# Redesigning a minibinder against a four-helix bundle copper-binding protein

The target is a four-helix bundle copper-binding protein from Glomeromycetes.

Target sequence: MAQTSKSNFEQMKYCMDSSAACLNCAEHASDEGCARTCRINAELASCTAKLMSLNAPQLNTLIDLTIKSSKECAEMCIKHKNDHCQTCAHSCQNLAQSLRQVTE

Starting binder: GKYSILDIDIDERTITVSFATKEDAERAVELIKRKLKERGIEDLLIIWLGYPPRIKGREVFSIWITLNDDATSDEEKLRKALEEAAEIVKGLQ

The two are predicted to dock like this:
């Protein structure tokens, strides 16, 4: 049975939302380690959305990396009480959860 | 009570518990926090309710539990706290 394009669209949307939230968090972060982690996740998330639209052969491998990166990003960001870090942490959690469904 | 658990994901740093309803997730997070507090380990973990992603057209409600590296540098103490949290979570099934 083929997956519906609606399912992939929701995951691509979470990728782009997380990418944007991570970039915003990185621009306002005072912790250089957090900023670096956020910038890496933003790249992986946006690339994942692009490879989903291309149905790329390496998609599942990239998804696995992005899940791990998003979990790390969420762990770092949730520690900081400001709004941009909290938003980033929640968006990264949503992305990791959504992406697990593709690889299951 | 029983909870409508969809998934439990446990790795070396994080537990994610996914629920079919918001009410079950909210009840569960309060119970988990209470049990961890009774064990004196709540401050060793960070626990939060996630924003729900839509999965196969349905909202999924999740609790995240992660190590609080800022609470202590003792990695074994943190891992034991996460193991105790995992046992509490498995007990919800």
């Amino acid at each position: 049975m083929a997956q519906t394009s609606k399912s992939n669209f929701e995951q691509m949307k979470y990728c782009m939302d997380s990418s944007a939230a991570c970039l915003n968090c990185a621009e306002h972060a005072s912790d250089e380690g957090c900023a670096r982690t956020c910038r890496i996740n933003a790249e992986l998330a946006s690339c994942t959305a692009k490879l989903m639209s291309l149905n790329a052969p390496q998609l599942n491998t990239l998804i696995d990396l992005t899940i791990k990166s998003s979990k790390e990003c969420a762990e770092m960001c949730i520690k900081h009480k400001n709004d941009h870090c909290q938003t980033c942490a929640h968006s990264c959690q949503n992305l990791a959860q959504s992406l697990r469904q593709v690889t299951e | 009570g029983k909870y409508s658990i969809l998934d439990i994901d446990i790795d070396e740093r994080t537990i994610t518990v996914s629920f079919a309803t918001k009410e079950d997730a909210e009840r569960a997070v309060e119970l988990i926090k209470r049990k961890l507090k009774e064990r004196g380990i709540e401050d060793l973990l960070i626990i939060w309710l996630g924003y729900p992603p839509r999965i196969k057209g349905r909202e999924v409600f999740s609790i995240w539990i992660t190590l609080n590296d800022d609470a202590t540098s003792d990695e074994e103490k943190l891992r034991k706290a996460l193991e105790e949290a995992a046992e509490i979570v498995k007990g919800l099934q």

All structures and outcomes here are computed predictions, not laboratory measurements.

## 1. What does I55F do?

Result: The mutant ranks about level with the starting design. On the binder's fourth strand, Phe55 rests against target Gln101 just as Ile55 does, suggesting that either hydrophobic shape suits this spot. Ile55 stays.

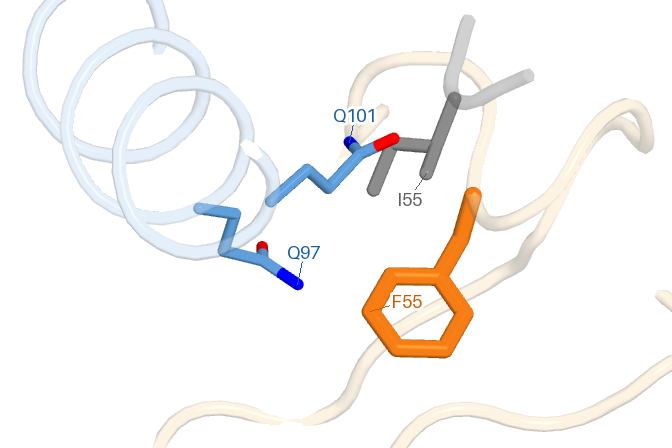
I55F near target Gln97 and Gln101, with the old side chain gray, the new one orange and target residues blue. The close-ups each come from a single predicted structure, whose polar contacts are dashed; a bond that most other predictions lack is treated as absent in the text.

## 2. How does D9E + R54A + S62A + D70M fare?

Result: It comes out far behind in the prediction, with no reliable docking arrangement. The replacements alter binder Asp9, which forms salt bridges with target Lys71 and Arg100, and Ser62, which hydrogen-bonds to target Gln97. Binder Arg54 and Asp70 contribute only a backbone bond and a glancing contact. No single replacement can be blamed.

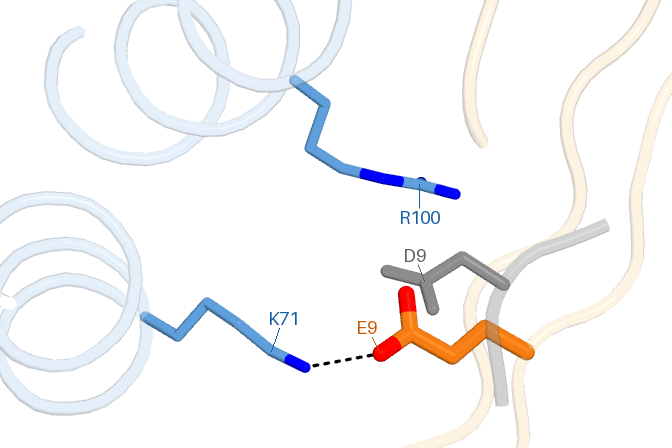
D9E with target Lys71 and Arg100.

## 3. What happens with D7A?

Result: This mutant ranks lower. Asp7, on the binder's first strand, forms a salt bridge with target Arg100. Short, uncharged alanine makes no lasting contact, so the lost charge pair is the likely cost.

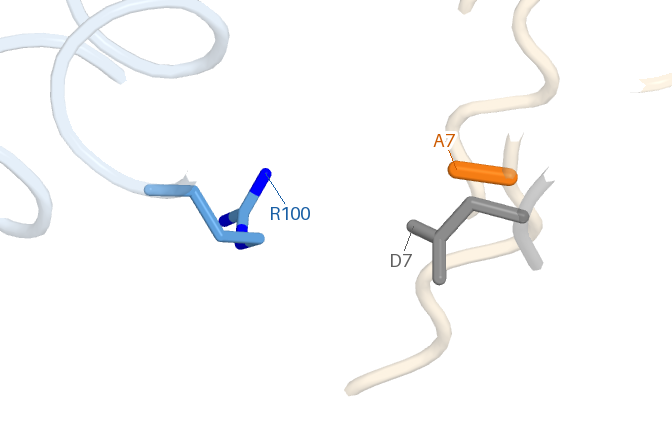
D7A with target Arg100.

## 4. What is the effect of S18L?

Result: The prediction puts it behind. On the binder's second strand, Ser18 hydrogen-bonds to target Gln97, whereas leucine can only lean against it. That exposed amide seems to prefer a polar partner.

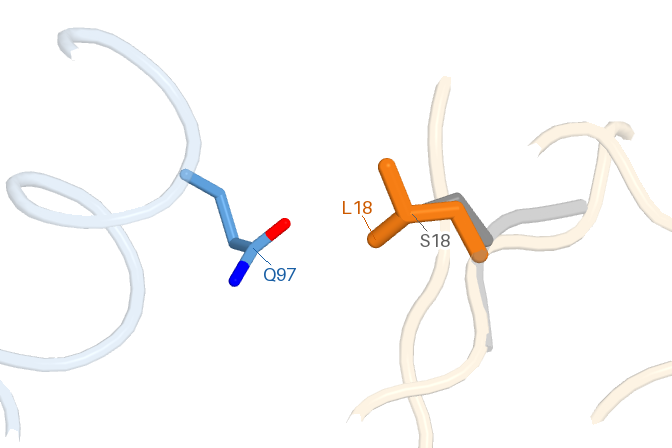
S18L with target Gln97.

## 5. How does S18P compare?

Result: It ranks lower than the running best. Binder Pro18 only grazes target Gln97, and binder Asp7 loses its salt bridge to target Arg100. Like leucine, proline lacks serine's hydroxyl, and it may also distort the strand.

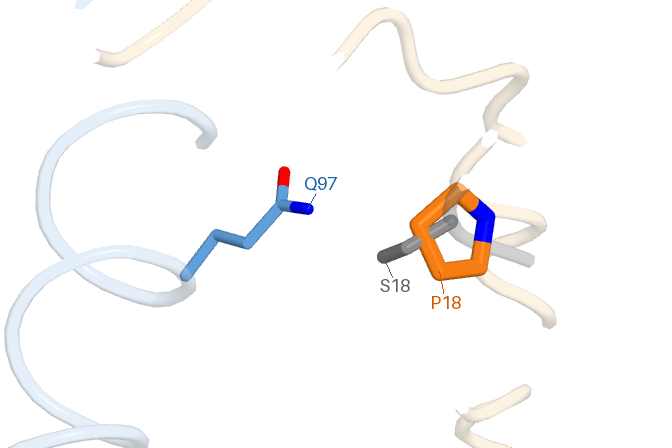
S18P with target Gln97.

## 6. What does R54Q do?

Result: The ranking is essentially unchanged, and Arg54 stays. This fourth-strand binder residue bonds to target Tyr14 through a backbone hydrogen bond, while Gln54 has no consistent contact. Neither that bond nor the charge appears important.

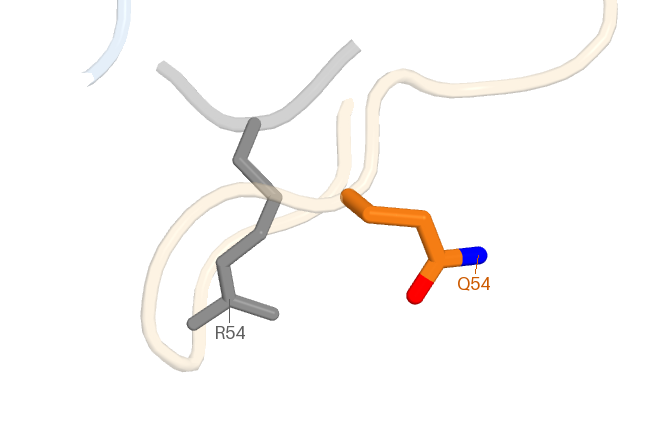
R54Q, with the old binder overlaid on the new pose and no target residue near enough to draw.

## 7. How does Y51R fare?

Result: The mutant comes out ahead in the prediction and becomes the running best. In a binder loop, Arg51 keeps tyrosine's packing against target His90 but loses the backbone hydrogen bond to target Asn94. Binder Thr14 also loses its bond to target Glu75. The contacts do not explain the gain.

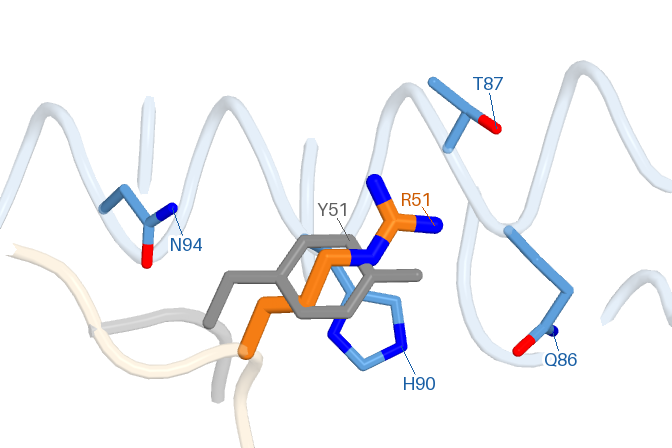
Y51R with target Gln86, Thr87, His90 and Asn94.

## 8. What happens with R13K?

Result: It ranks lower. Binder loop residue Arg13 forms a salt bridge with target Glu75, but lysine merely lies against it. Charge alone seems insufficient, perhaps because arginine's reach and broad guanidinium group fit the carboxylate better.

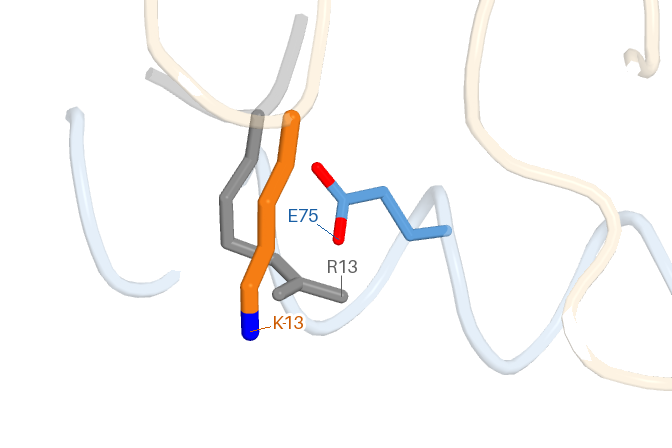
R13K with target Glu75.

## 9. What is the effect of R13W?

Result: This mutant falls far behind in the prediction. Binder Trp13 hardly reaches target Glu75, and the salt bridge is gone. Lysine at least keeps the charge and some packing, which may explain why the bulky, neutral ring costs more.

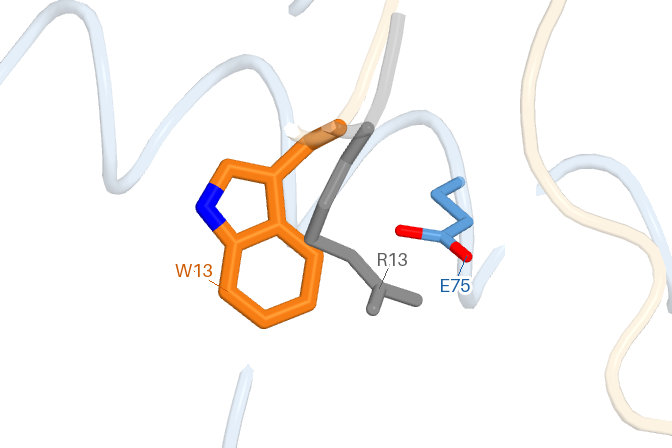
R13W with target Glu75.

## 10. How does D7W + R51L + W64L + D69Q compare?

Result: It ranks much lower, and its placement on the target is uncertain. The binder gives up Asp7, the partner of target Arg100, along with Arg51 against target His90 and Trp64 against target Lys71 and Gln93. Removing binder Asp69 could ease repulsion from target Glu75. Losing Asp7 is already unfavorable in mutant 3, but the individual effects here cannot be separated.

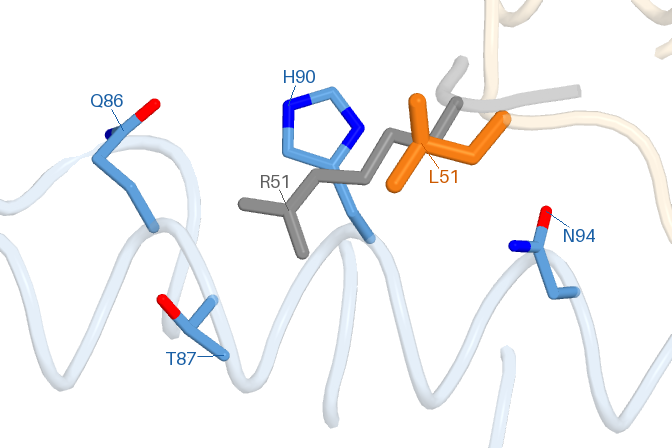
R51L with target Gln86, Thr87, His90 and Asn94.

## 11. What does D11R do?

Result: The prediction places it far behind and finds no dependable pose. Binder loop residue Asp11 forms a salt bridge with target Lys71. Arginine reverses the charge, probably turning attraction into repulsion.

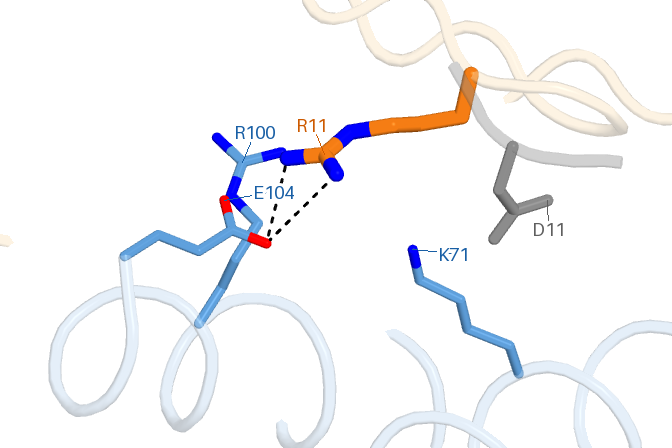
D11R with target Lys71, Arg100 and Glu104.

## 12. What happens with P53L?

Result: The mutant ranks higher and takes over as the running best. On the binder's fourth strand, Leu53 keeps proline's packing against target Tyr14 and Asn94 and also reaches Gln97. Binder Pro52 gains a backbone hydrogen bond to target Asn94. A longer hydrophobic side chain and a freer backbone may both improve the fit.

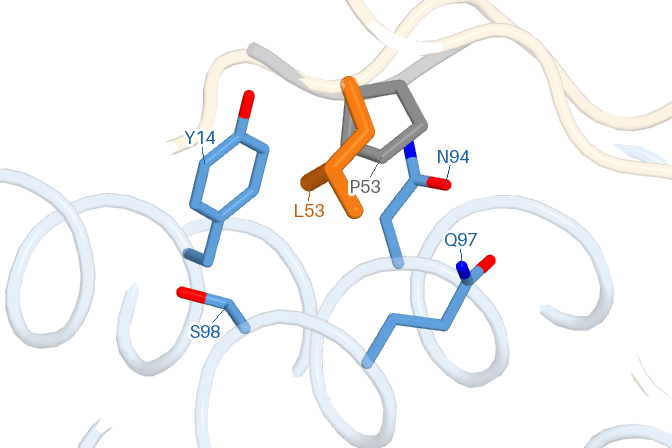
P53L with target Tyr14, Asn94, Gln97 and Ser98.

## 13. How does L53H fare?

Result: It comes out behind in the prediction. Binder His53 touches the same target residues as leucine and adds a hydrogen bond to Asn94, but binder Pro52 loses its own bond there. Leucine's nonpolar shape may suit this patch better than a flat, polar ring.

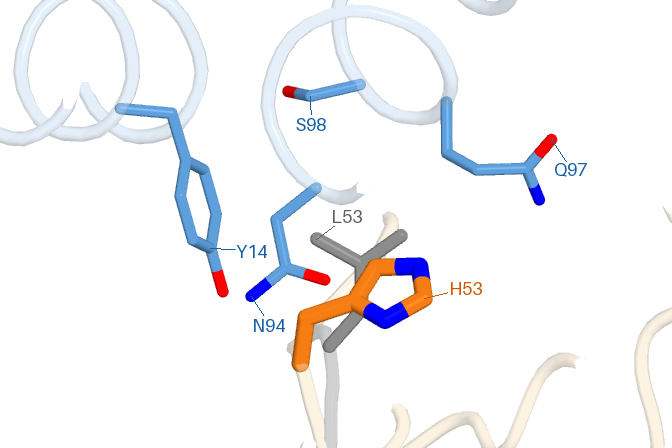
L53H with target Tyr14, Asn94, Gln97 and Ser98.

## 14. What is the effect of W48M + R51Y + S62D + D69W?

Result: This combination ranks higher, and all its replacements pass into the running best. On the binder's third strand, Met48 keeps the packing against target Ile78 and trades a hydrogen bond to Gln93 for contact with His90. Restored binder Tyr51 regains its backbone bond to target Asn94, while binder Asp62 loses serine's bond to target Gln97.

In a binder loop, Asp69 only brushes target Lys79, whereas Trp69 lies against target Glu75 and hydrogen-bonds to it. Binder Arg13 also gains packing against target Lys71 and Glu72. This comparison alone cannot assign the credit.

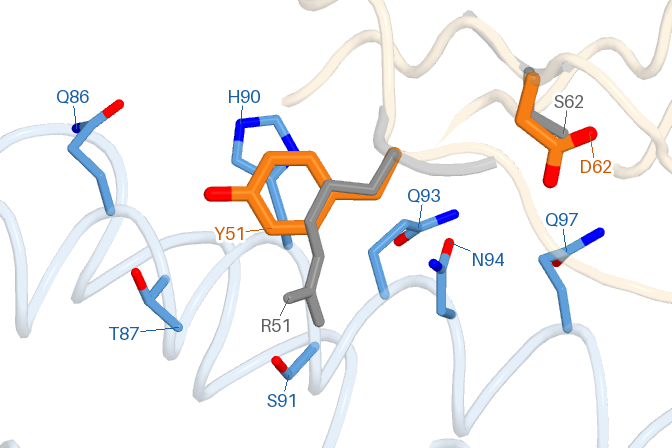
R51Y and S62D with target Gln86, Thr87, His90, Ser91, Gln93, Asn94 and Gln97.

## 15. How does D11K compare?

Result: It ranks far lower, with no trustworthy binding pose. Lysine removes binder Asp11's salt bridge and brings a positive charge toward target Lys71. The parallel with D11R suggests that charge reversal is the problem.

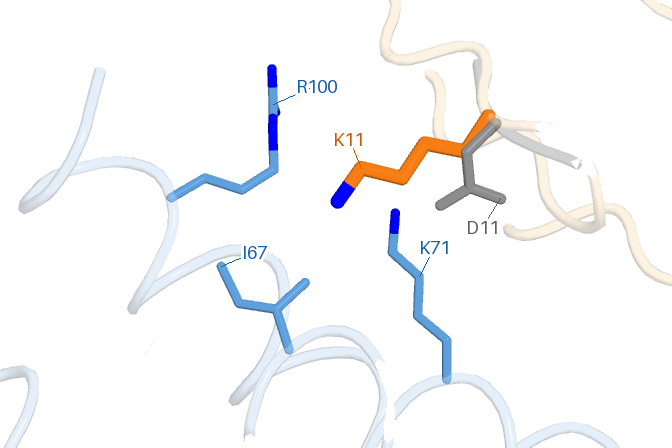
D11K overlaid on the earlier design's pose, with target Ile67, Lys71 and Arg100.

## 16. What does W69D do?

Result: The mutant comes out behind in the prediction. Binder Asp69 puts a negative charge beside target Glu75, in place of tryptophan's packing and hydrogen bond. Binder Arg13 also loses its packing against target Lys71 and Glu72. This reversal isolates Trp69 as a useful part of mutant 14.

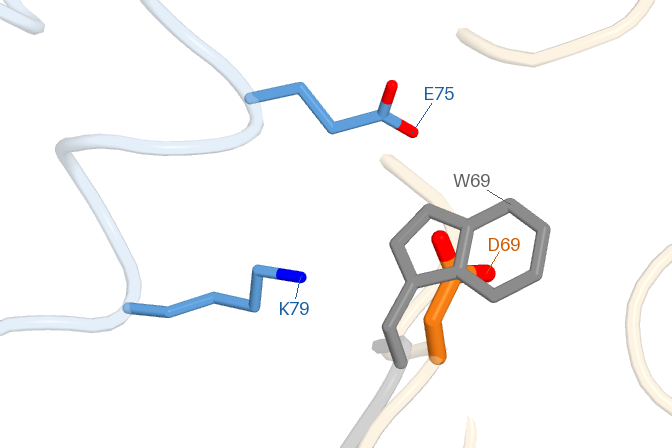
W69D with target Glu75 and Lys79.

## 17. How does D9A + S18E + I46V + L49F fare?

Result: It ranks much lower. Binder Ala9 still touches target Arg100 but loses aspartate's salt bridges to it and Lys71. Binder Glu18 gains a hydrogen bond to target Gln97, binder Val46 keeps the packing against target Ile78, and binder Phe49 adds a backbone bond to target His90. The lost salt bridges are a plausible cause, though D9A is never tested alone.

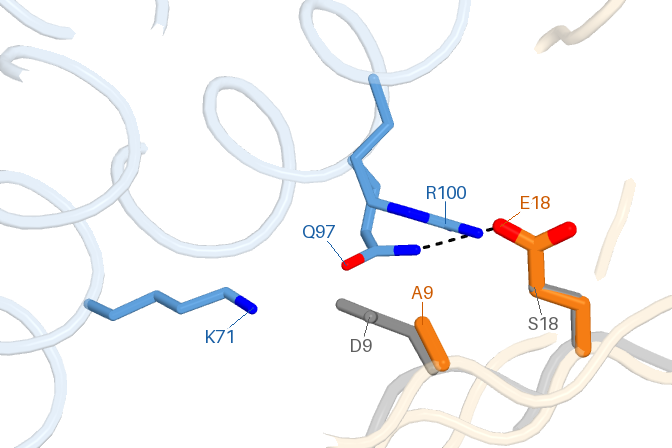
D9A and S18E with target Lys71, Gln97 and Arg100.

## 18. What happens with D70N?

Result: The prediction puts this mutant behind. In the running best, binder loop residue Asp70 forms a salt bridge with target Lys79, while neutral asparagine bonds to that residue's backbone instead. Binder Thr66 also loses its hold on target Glu75. New contacts with target Gln97 apparently do not compensate.

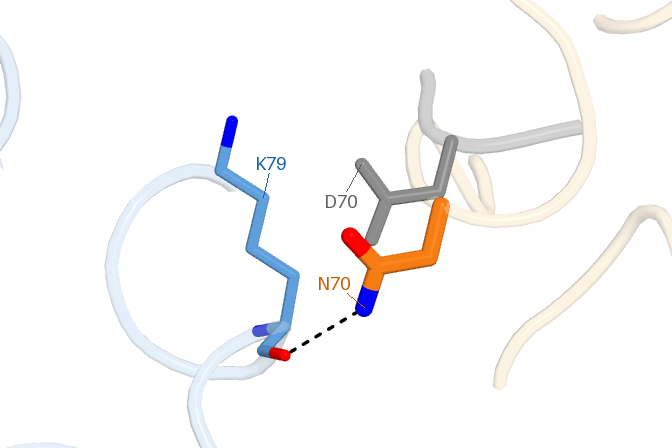
D70N with target Lys79.

## The final design

The overall best is mutant 14, which differs from the start by W48M + P53L + S62D + D69W. It comes out far ahead of the starting design, with a confidently predicted interface.

Final binder: GKYSILDIDIDERTITVSFATKEDAERAVELIKRKLKERGIEDLLIIMLGYPLRIKGREVFDIWITLNWDATSDEEKLRKALEEAAEIVKGLQ

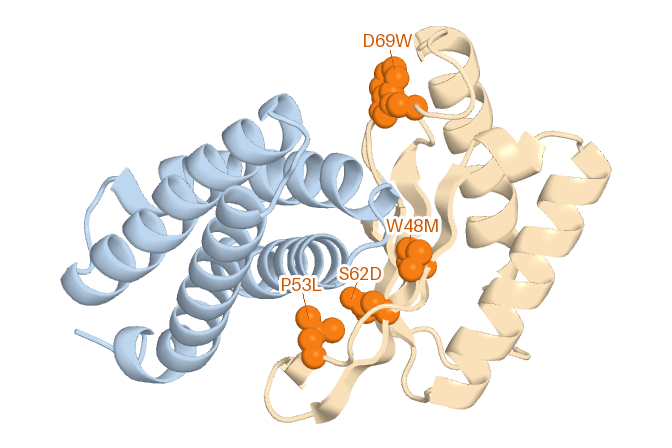
The final complex, with the target pale blue, the binder pale orange and side chains that differ from the start as orange spheres.

## What this target wants from a binder

The predictions favor matched charges against the target's helices. Binder Asp7, Asp9 and Asp11 pair with target Lys71 and Arg100, and binder Asp70 pairs with target Lys79. Single replacements support the acids at 7, 11 and 70, while the case for Asp9 is indirect. Facing target Glu72 and Glu75, binder position 13 favors arginine. Position 69 favors tryptophan, which joins binder Thr66 in packing against and hydrogen-bonding to target Glu75.

Hydrophobic side chains carry much of the rest. Binder Leu53 is favored over proline and histidine against target Tyr14 and Asn94. Binder Ile46, Met48, Tyr51 and Trp64 cover the surface around target Ile78 and His90, although their individual contributions are unresolved. Binder positions 54 and 55 tolerate the alternatives tried.

The predictions argue against a positive charge at binder position 11, lysine or tryptophan at 13, leucine or proline at 18, aspartate at 69, and neutralizing the acids at 7 or 70.